User: What surface does this antibody Fv cover on its target, a ketohydroxyglutarate aldolase from Actinomycetes?

Target sequence: MTSPGERPVGWIVTVDEERTARLDEVVAELQAAGLRVNRVLTSLGMVHGRATEEQLEALRSVDGVVSVDREQEHRISPPDAEVQ

Starting design: VH: EVQLQQSGAELARPGASVKLSCKASGYTFTSHSIQWVKQRPGQGLEWIGAIYAGAGDTRYIQNFKGKATLTADKSSSTAYMQLSSLASEDSAVYYCARDTILGGVLVIDYWGQGTSVTVSS VL: DIVMTQSPASLSMAIGEKVTIRCITSTDGLIGANWYQQKPGEPPKLLISENGILAPGVPSRFSSSGYGTDFVFTIENMLSEDVADYYCLQDYDYPRTFGGGTKLEIK

Computed backbone of the complex, before any changes:
Amino acid sequence: MTSPGERPVGWIVTVDEERTARLDEVVAELQAAGLRVNRVLTSLGMVHGRATEEQLEALRSVDGVVSVDREQEHRISPPDAEVQ
Amino acid sequence: EVQLQQSGAELARPGASVKLSCKASGYTFTSHSIQWVKQRPGQGLEWIGAIYAGAGDTRYIQNFKGKATLTADKSSSTAYMQLSSLASEDSAVYYCARDTILGGVLVIDYWGQGTSVTVSS
Amino acid sequence: DIVMTQSPASLSMAIGEKVTIRCITSTDGLIGANWYQQKPGEPPKLLISENGILAPGVPSRFSSSGYGTDFVFTIENMLSEDVADYYCLQDYDYPRTFGGGTKLEIK
Repeated sequence: MTSPGERPVGWIVTVDEERTARLDEVVAELQAAGLRVNRVLTSLGMVHGRATEEQLEALRSVDGVVSVDREQEHRISPPDAEVQ
Repeated sequence: EVQLQQSGAELARPGASVKLSCKASGYTFTSHSIQWVKQRPGQGLEWIGAIYAGAGDTRYIQNFKGKATLTADKSSSTAYMQLSSLASEDSAVYYCARDTILGGVLVIDYWGQGTSVTVSS
Repeated sequence: DIVMTQSPASLSMAIGEKVTIRCITSTDGLIGANWYQQKPGEPPKLLISENGILAPGVPSRFSSSGYGTDFVFTIENMLSEDVADYYCLQDYDYPRTFGGGTKLEIK
């Protein structure tokens, strides 16, 4: 059973500029720490994904991670969010 | 060239264990995960679990916890899956595969040739 | 676990016809499904990633579309080399789950 604090939420992980050449390595470590990777924005050095709040410190501890910030949730109006 | 070379076919009796290997080459083993997938004869694909070769962490689908044990040896770039307490329903082809970043998403892009396991009384 | 309901289970098509295969997911939030081809005696081969990008070497007659819970895989102008089993895969949440597969044959 998942308690309220264990529900996965969205995070934006910012990776150190010097590590972006090895971003695949950082992403693999984020996955191992529990991040369910959604998107890897290679040119920006950012990784979007989901994890529980209990996993936050593990994500921050991955070598090469600069910050882990809560992704702001929005209620999505239809129809234009899926096009483009 | 990425390659995943799997070990040869296994014939086992019920109750035995087998250990399958998956040797990776052509990429940095510790920067990717290895996925394991089961396919019974004439059946579809079933994800078993993954091992993150660098960190050593594992993930399993619930019904393979206790059945499969995933390990990796960084020095030989080899992933292993041990299947225990073999029964007839474990007779299948078992694939290893890696994931990678393609177009900004993670995807399973390379598969080994598969290892056939036959459990016979 | 996310269920991927794939249809049809089998399909017979003539050379040059359009092939359509569907996967419906049990949950919202996916941007797409990953699509795989498997020929007899071979491992699966990635055709299209969930964001609609063709894997290297995959011809442009293969495509995918859809959003939310309904995803479609298309082969324009079927060729004899397209005879295979096809699978969708979701990677939105663990465990990763495949659709039940579609056996594609020549009519």

Reply: It covers one face of a helix, from D24 to A32, and the neighboring strand, from R36 to V40, and it reaches R50 on another strand. The helix offers acidic residues beside small nonpolar ones, while the strands present arginines and exposed backbone.

Binder residues carry HC or LC for heavy or light chain, and unlabelled residues belong to the target. Numbering is sequential along each chain, with no antibody scheme. All complexes here are models, so every binding outcome is a prediction rather than a measurement.

User: With the starting design as the reference, what does HC H32Y do?

Reply: This candidate is predicted to bind far worse. The histidine in CDR-H1 only grazes D24 and A28, and with tyrosine the complex cannot be modelled reliably. The larger ring may not fit beside the helix, but there are no dependable new contacts to confirm that.

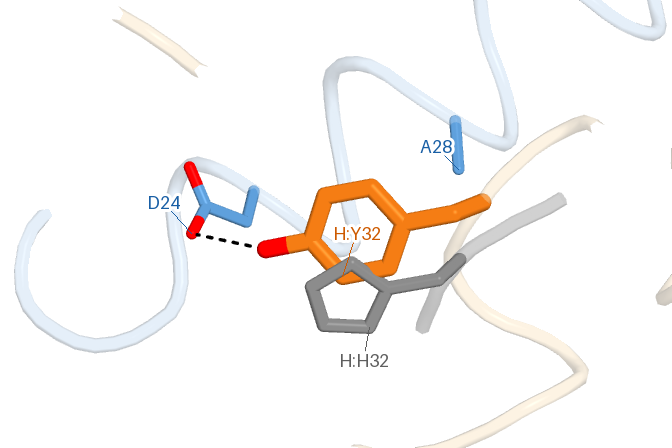
HC H32Y beside D24 and A28, with the old side chain gray, the new one orange and target residues blue. Dashes in these pictures mark polar contacts in a single prediction; the text goes by what most predictions agree on, which may be fewer bonds.

User: What about HC G104Q, in CDR-H3?

Reply: The replacement is predicted to be neutral, so the reference stays. Glycine makes a backbone-to-backbone hydrogen bond with V40, which glutamine preserves while resting against L41. There seems to be room for a side chain, though this one adds no evident benefit.

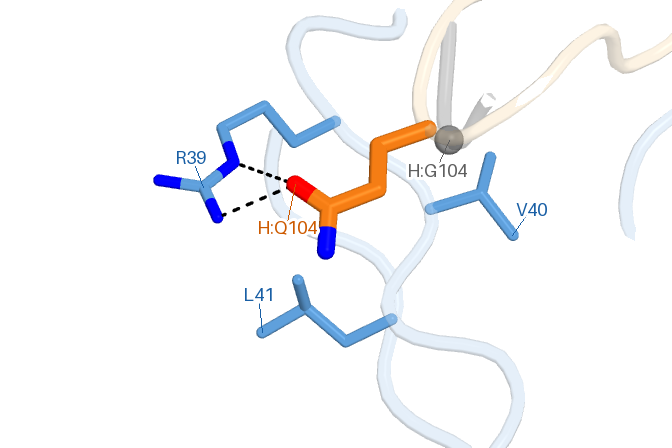
HC G104Q with target residues R39, V40 and L41.

User: And HC S31Y, back in CDR-H1?

Reply: It is expected to enhance affinity, and it becomes the reference. Serine lies against D24 and E25. Tyrosine keeps those contacts and adds hydrogen bonds to R22 and E25, so its longer reach to these charged residues plausibly helps in this setting.

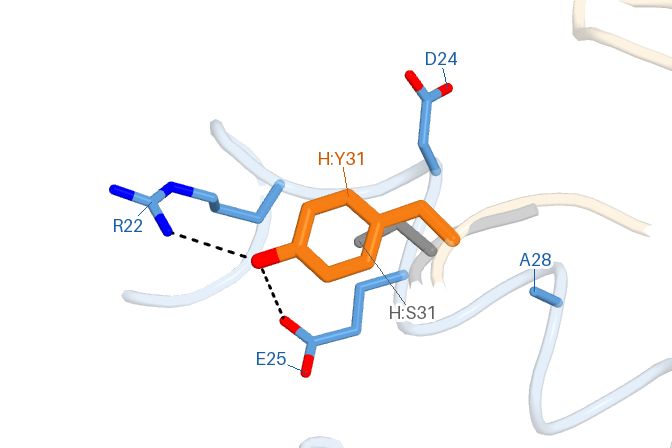
HC S31Y with target residues R22, D24, E25 and A28.

User: How does HC G104L with LC L30D/G32S/Y92L fare?

Reply: The combination is predicted to weaken binding greatly and is dropped. In the reference, HC G104 bonds to V40, and LC Y92 lies against R50 and bonds to it through the backbone. LC L30 and LC G32 have no lasting target contact. The candidate has no trustworthy modelled arrangement, so the loss cannot be assigned to any one replacement.

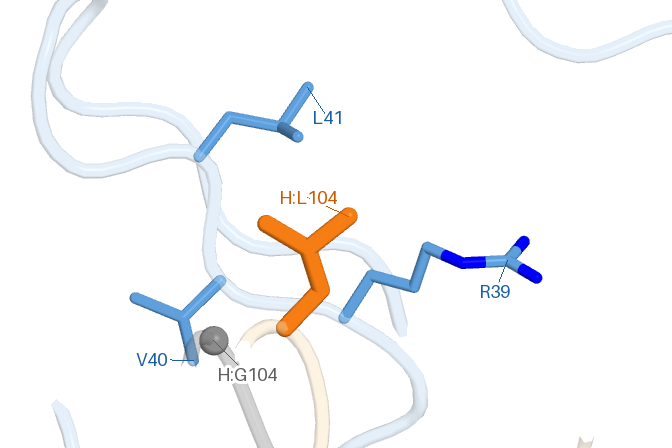
HC G104L with target residues R39, V40 and L41.

User: What if CDR-H2 swaps one positive residue for another, with HC R59K?

Reply: Lysine is predicted to bind worse, so arginine stays. The arginine hydrogen-bonds to the backbone of Q31 and A32 near the end of the helix, whereas lysine only brushes those residues and G34. Elsewhere, LC Y94 gains a hydrogen bond to R36 and HC Y31 loses its bond to E25. The reach and multiple donors of the guanidinium group probably matter more than charge alone.

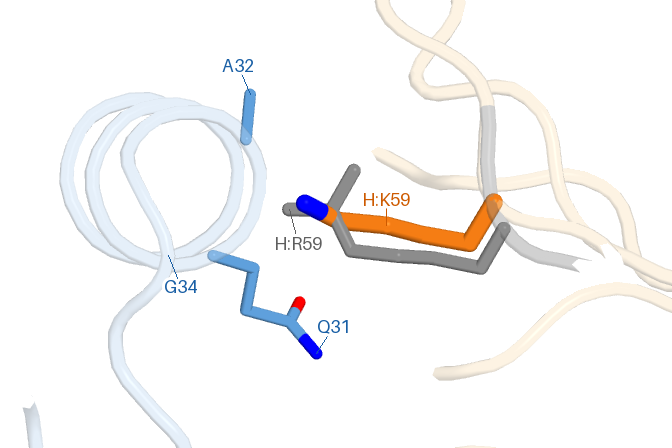
HC R59K with target residues Q31, A32 and G34.

User: What happens with HC G54N and LC I31K together?

Reply: The pair is predicted to strengthen binding, giving a new reference. Neither original residue holds a steady contact with the target. HC N54 now hydrogen-bonds to E29, while LC K31 just reaches N38, and the bond from HC Y31 to E25 is lost. An amide donor suits the E29 carboxylate and is a plausible contributor, but neither replacement is tested alone.

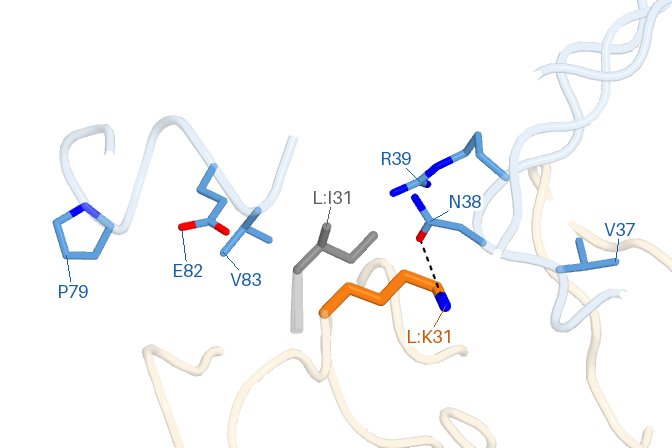
LC I31K with target residues including V37, N38 and R39.

User: How about HC L106T with LC N51E?

Reply: These are expected to reduce affinity sharply, and neither is kept. The CDR-H3 leucine nestles against V27, Q31 and V37, bridging helix and strand, while threonine retains only V37. LC E51 turns a faint contact with R39 into a salt bridge. LC K31 gains a bond to the N38 backbone but also sits near the like charge of R39. Lost nonpolar packing and that repulsion may outweigh the new polar contacts.

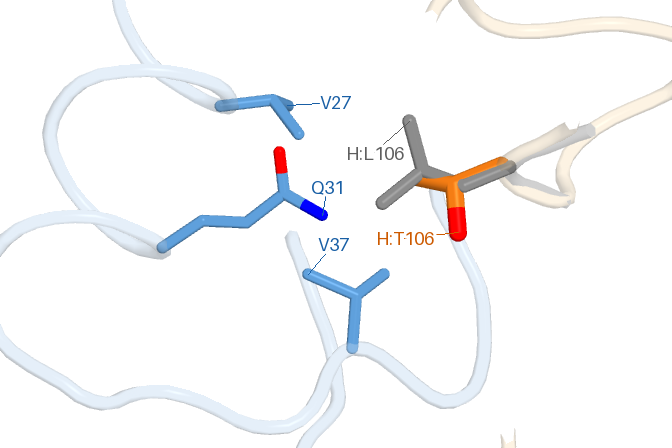
HC L106T with target residues V27, Q31 and V37.

User: What comes of HC D99M/T100A/G104E with LC K31M?

Reply: This candidate is predicted to bind better and takes over as the reference. HC E104 keeps the backbone bond to V40, leans against that residue and adds a salt bridge to R39. LC M31 lies along R39, where the lysine only skimmed N38. HC position 99 still just grazes Q31, and HC position 100 still has no steady contact. At R36, LC D93 takes over the salt bridge as LC D91 and LC Y94 lose their contacts.

An acid and an uncharged neighbor make chemical sense around R39, especially as glutamine at HC position 104 gives no predicted gain. The credit still belongs to the whole set.

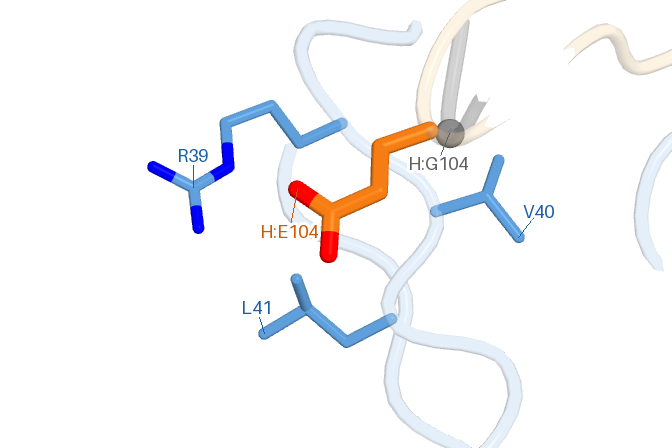
HC G104E with target residues R39, V40 and L41.

User: What does HC Y52L/N54R/D57G do to CDR-H2?

Reply: It is predicted to be strongly deleterious, and the reference holds. HC L52 still meets Q31 and A32, and HC R54 contacts A28 and replaces the hydrogen bond to E29 with a salt bridge. HC G57, however, gives up the contact with A32. HC Y31 shifts from R22 to a bond with E25, HC H32 leaves D24, and LC Y94 regains R36. The fit along the helix may be disturbed more than a salt bridge can repay.

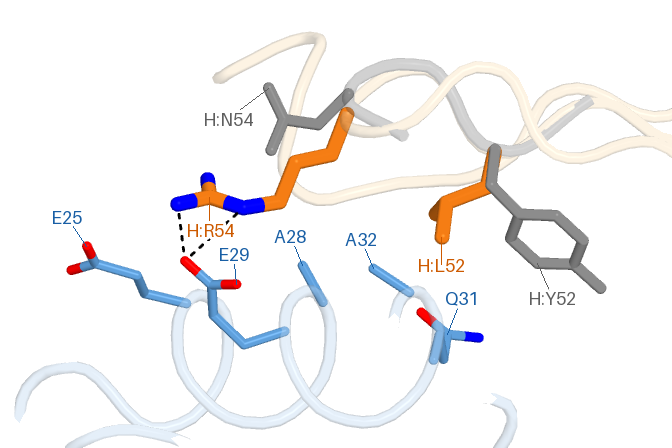
HC Y52L/N54R with target residues E25, A28, E29, Q31 and A32, the old binder superimposed on the new pose.

User: And HC S33T, which adds a methyl group?

Reply: Threonine is predicted to weaken binding and is not retained. The CDR-H1 serine lightly touches Q31, and threonine lightly touches both Q31 and A28. Across the interface, LC M31 loses R39 while LC Y94 settles against R36. A small shift of the binder is possible, but the local contacts do not explain the result.

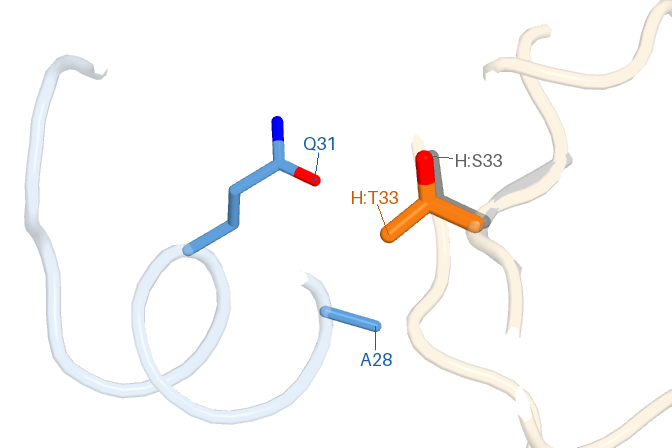
HC S33T with target residues A28 and Q31.

User: What about HC Y31Q/S33W/D57F with LC E50R?

Reply: The set is expected to reduce affinity, leaving the reference unchanged. HC W33 presses against A28, Q31 and A32, with hydrogen bonds to Q31 and the A28 backbone. LC R50 bonds to N38 and the backbone of V37 and N38, where glutamate made only slight contact. HC F57 keeps A32.

However, HC Q31 keeps E25 but loses R22, HC Y52 moves from Q31 and A32 to A28 and E29, and HC R59 loses its bond to A32. The added bulk may displace existing interactions, so a busier interface need not be a better one.

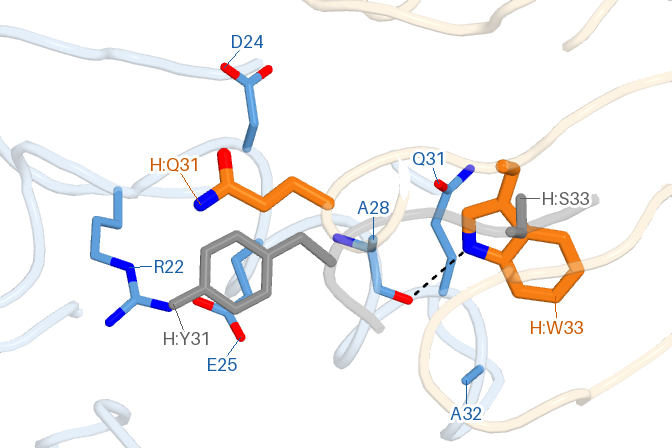
HC Y31Q/S33W with target residues R22, D24, E25, A28, Q31 and A32.

User: Does LC Y94H, in CDR-L3, change anything?

Reply: Predicted binding is about the same, and tyrosine stays. In the reference it only skims Q31, and histidine only skims R36. Neither ring appears to carry much of the interface.

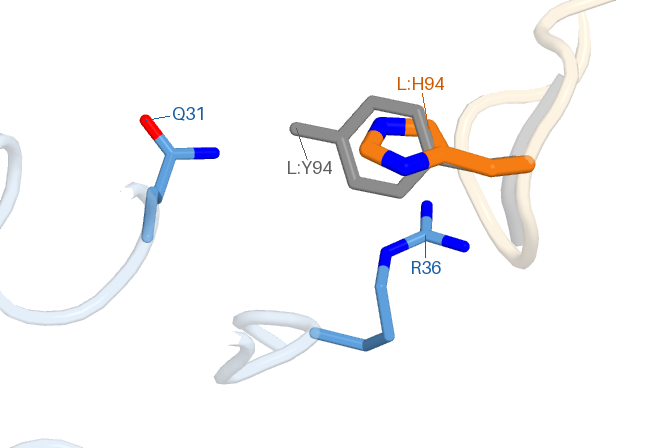
LC Y94H with target residues Q31 and R36.

User: How does HC Y31K/M99N compare?

Reply: It is predicted to bind much worse and is set aside. HC K31 lies against D24 and E25 without forming a salt bridge, and the tyrosine's contact and hydrogen bond with R22 are gone. HC H32 also loses D24. HC N99 grazes Q31 just as methionine does, so any effect it has may come through the shape of CDR-H3. These contacts do not clearly account for so large a drop.

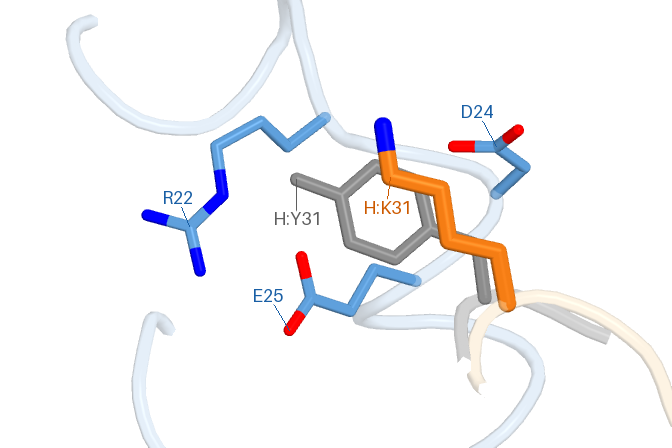
HC Y31K with target residues R22, D24 and E25.

User: What does a larger ring do in LC Y92W?

Reply: It is expected to leave affinity essentially unchanged, so it is not adopted. Tryptophan, like tyrosine, lies against R50 and bonds to it through the backbone, and it also reaches N38. Either aromatic face seems adequate beside the arginine.

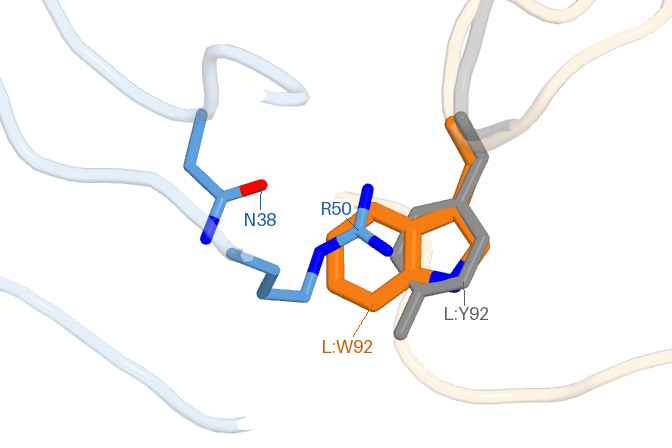
LC Y92W with target residues N38 and R50.

User: And HC Y31S/D57V with LC D91I?

Reply: The combination is predicted to be beneficial and becomes the reference. HC S31 gives up the tyrosine's hold on R22 and again lies against D24 and E25. HC V57 contacts A32 as aspartate does, but offers a nonpolar surface better matched to alanine. Neither aspartate nor isoleucine at LC position 91 steadily contacts the target. Removing the two charges may lower the cost of shedding water, though no replacement is isolated. Tyrosine at HC position 31, helpful earlier, is evidently dispensable in this combination.

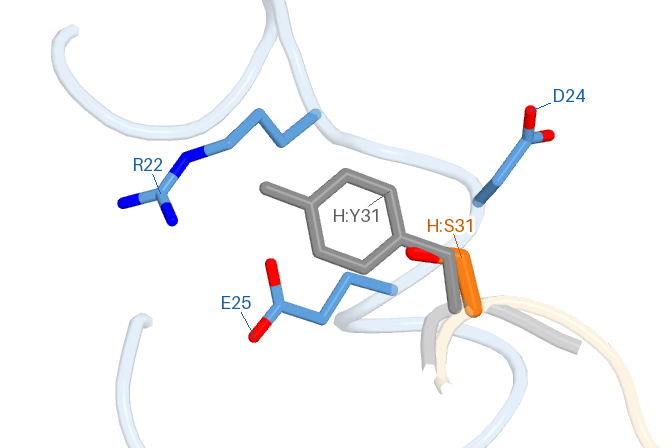
HC Y31S with target residues R22, D24 and E25.

User: Which design is best overall?

Reply: That last candidate, which is predicted to bind far better than the starting design and has a confidently modelled interface. It carries HC G54N/D57V/D99M/T100A/G104E and LC I31M/D91I.

Final design: VH: EVQLQQSGAELARPGASVKLSCKASGYTFTSHSIQWVKQRPGQGLEWIGAIYANAGVTRYIQNFKGKATLTADKSSSTAYMQLSSLASEDSAVYYCARMAILGEVLVIDYWGQGTSVTVSS VL: DIVMTQSPASLSMAIGEKVTIRCITSTDGLMGANWYQQKPGEPPKLLISENGILAPGVPSRFSSSGYGTDFVFTIENMLSEDVADYYCLQIYDYPRTFGGGTKLEIK

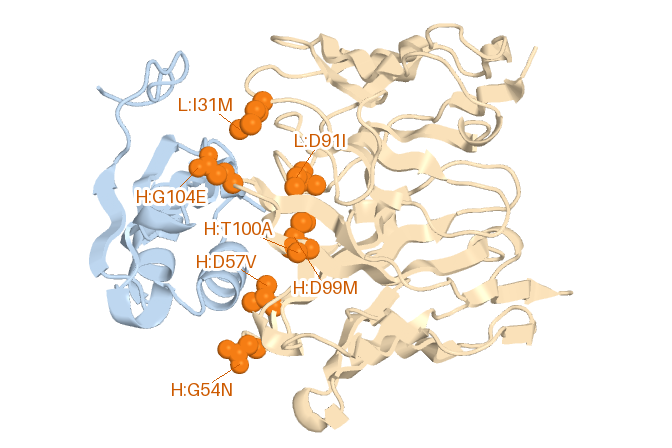
The whole final complex, with the target pale blue, the binder pale orange and side chains that differ from the start as orange spheres.

User: What does this target want from a binder?

Reply: Between helix and strand, the predictions favor substantial nonpolar side chains: HC L106 against V27, Q31 and V37, and HC I101 against D24 and V40. Along the helix they favor HC H32 beside D24, serine or tyrosine at HC position 31, a hydrogen-bond donor such as HC N54 for E29, HC Y52 and HC V57 over A32, and HC R59 bonding to the A32 backbone.

On the strands they favor keeping the backbone bond from HC position 104 to V40, with acidic partners for the arginines: HC E104 for R39 and LC D93 for R36. Uncharged LC M31 suits R39, and an aromatic residue at LC position 92 suits R50. Several of these preferences rest on combined replacements or on contacts alone.

The predictions argue against tyrosine at HC position 32, lysine at HC position 59 and enlarging HC S33. Less certainly, they discourage shrinking HC L106 or placing positive charge near R39, and they do not reward a new salt bridge that comes at the expense of existing packing.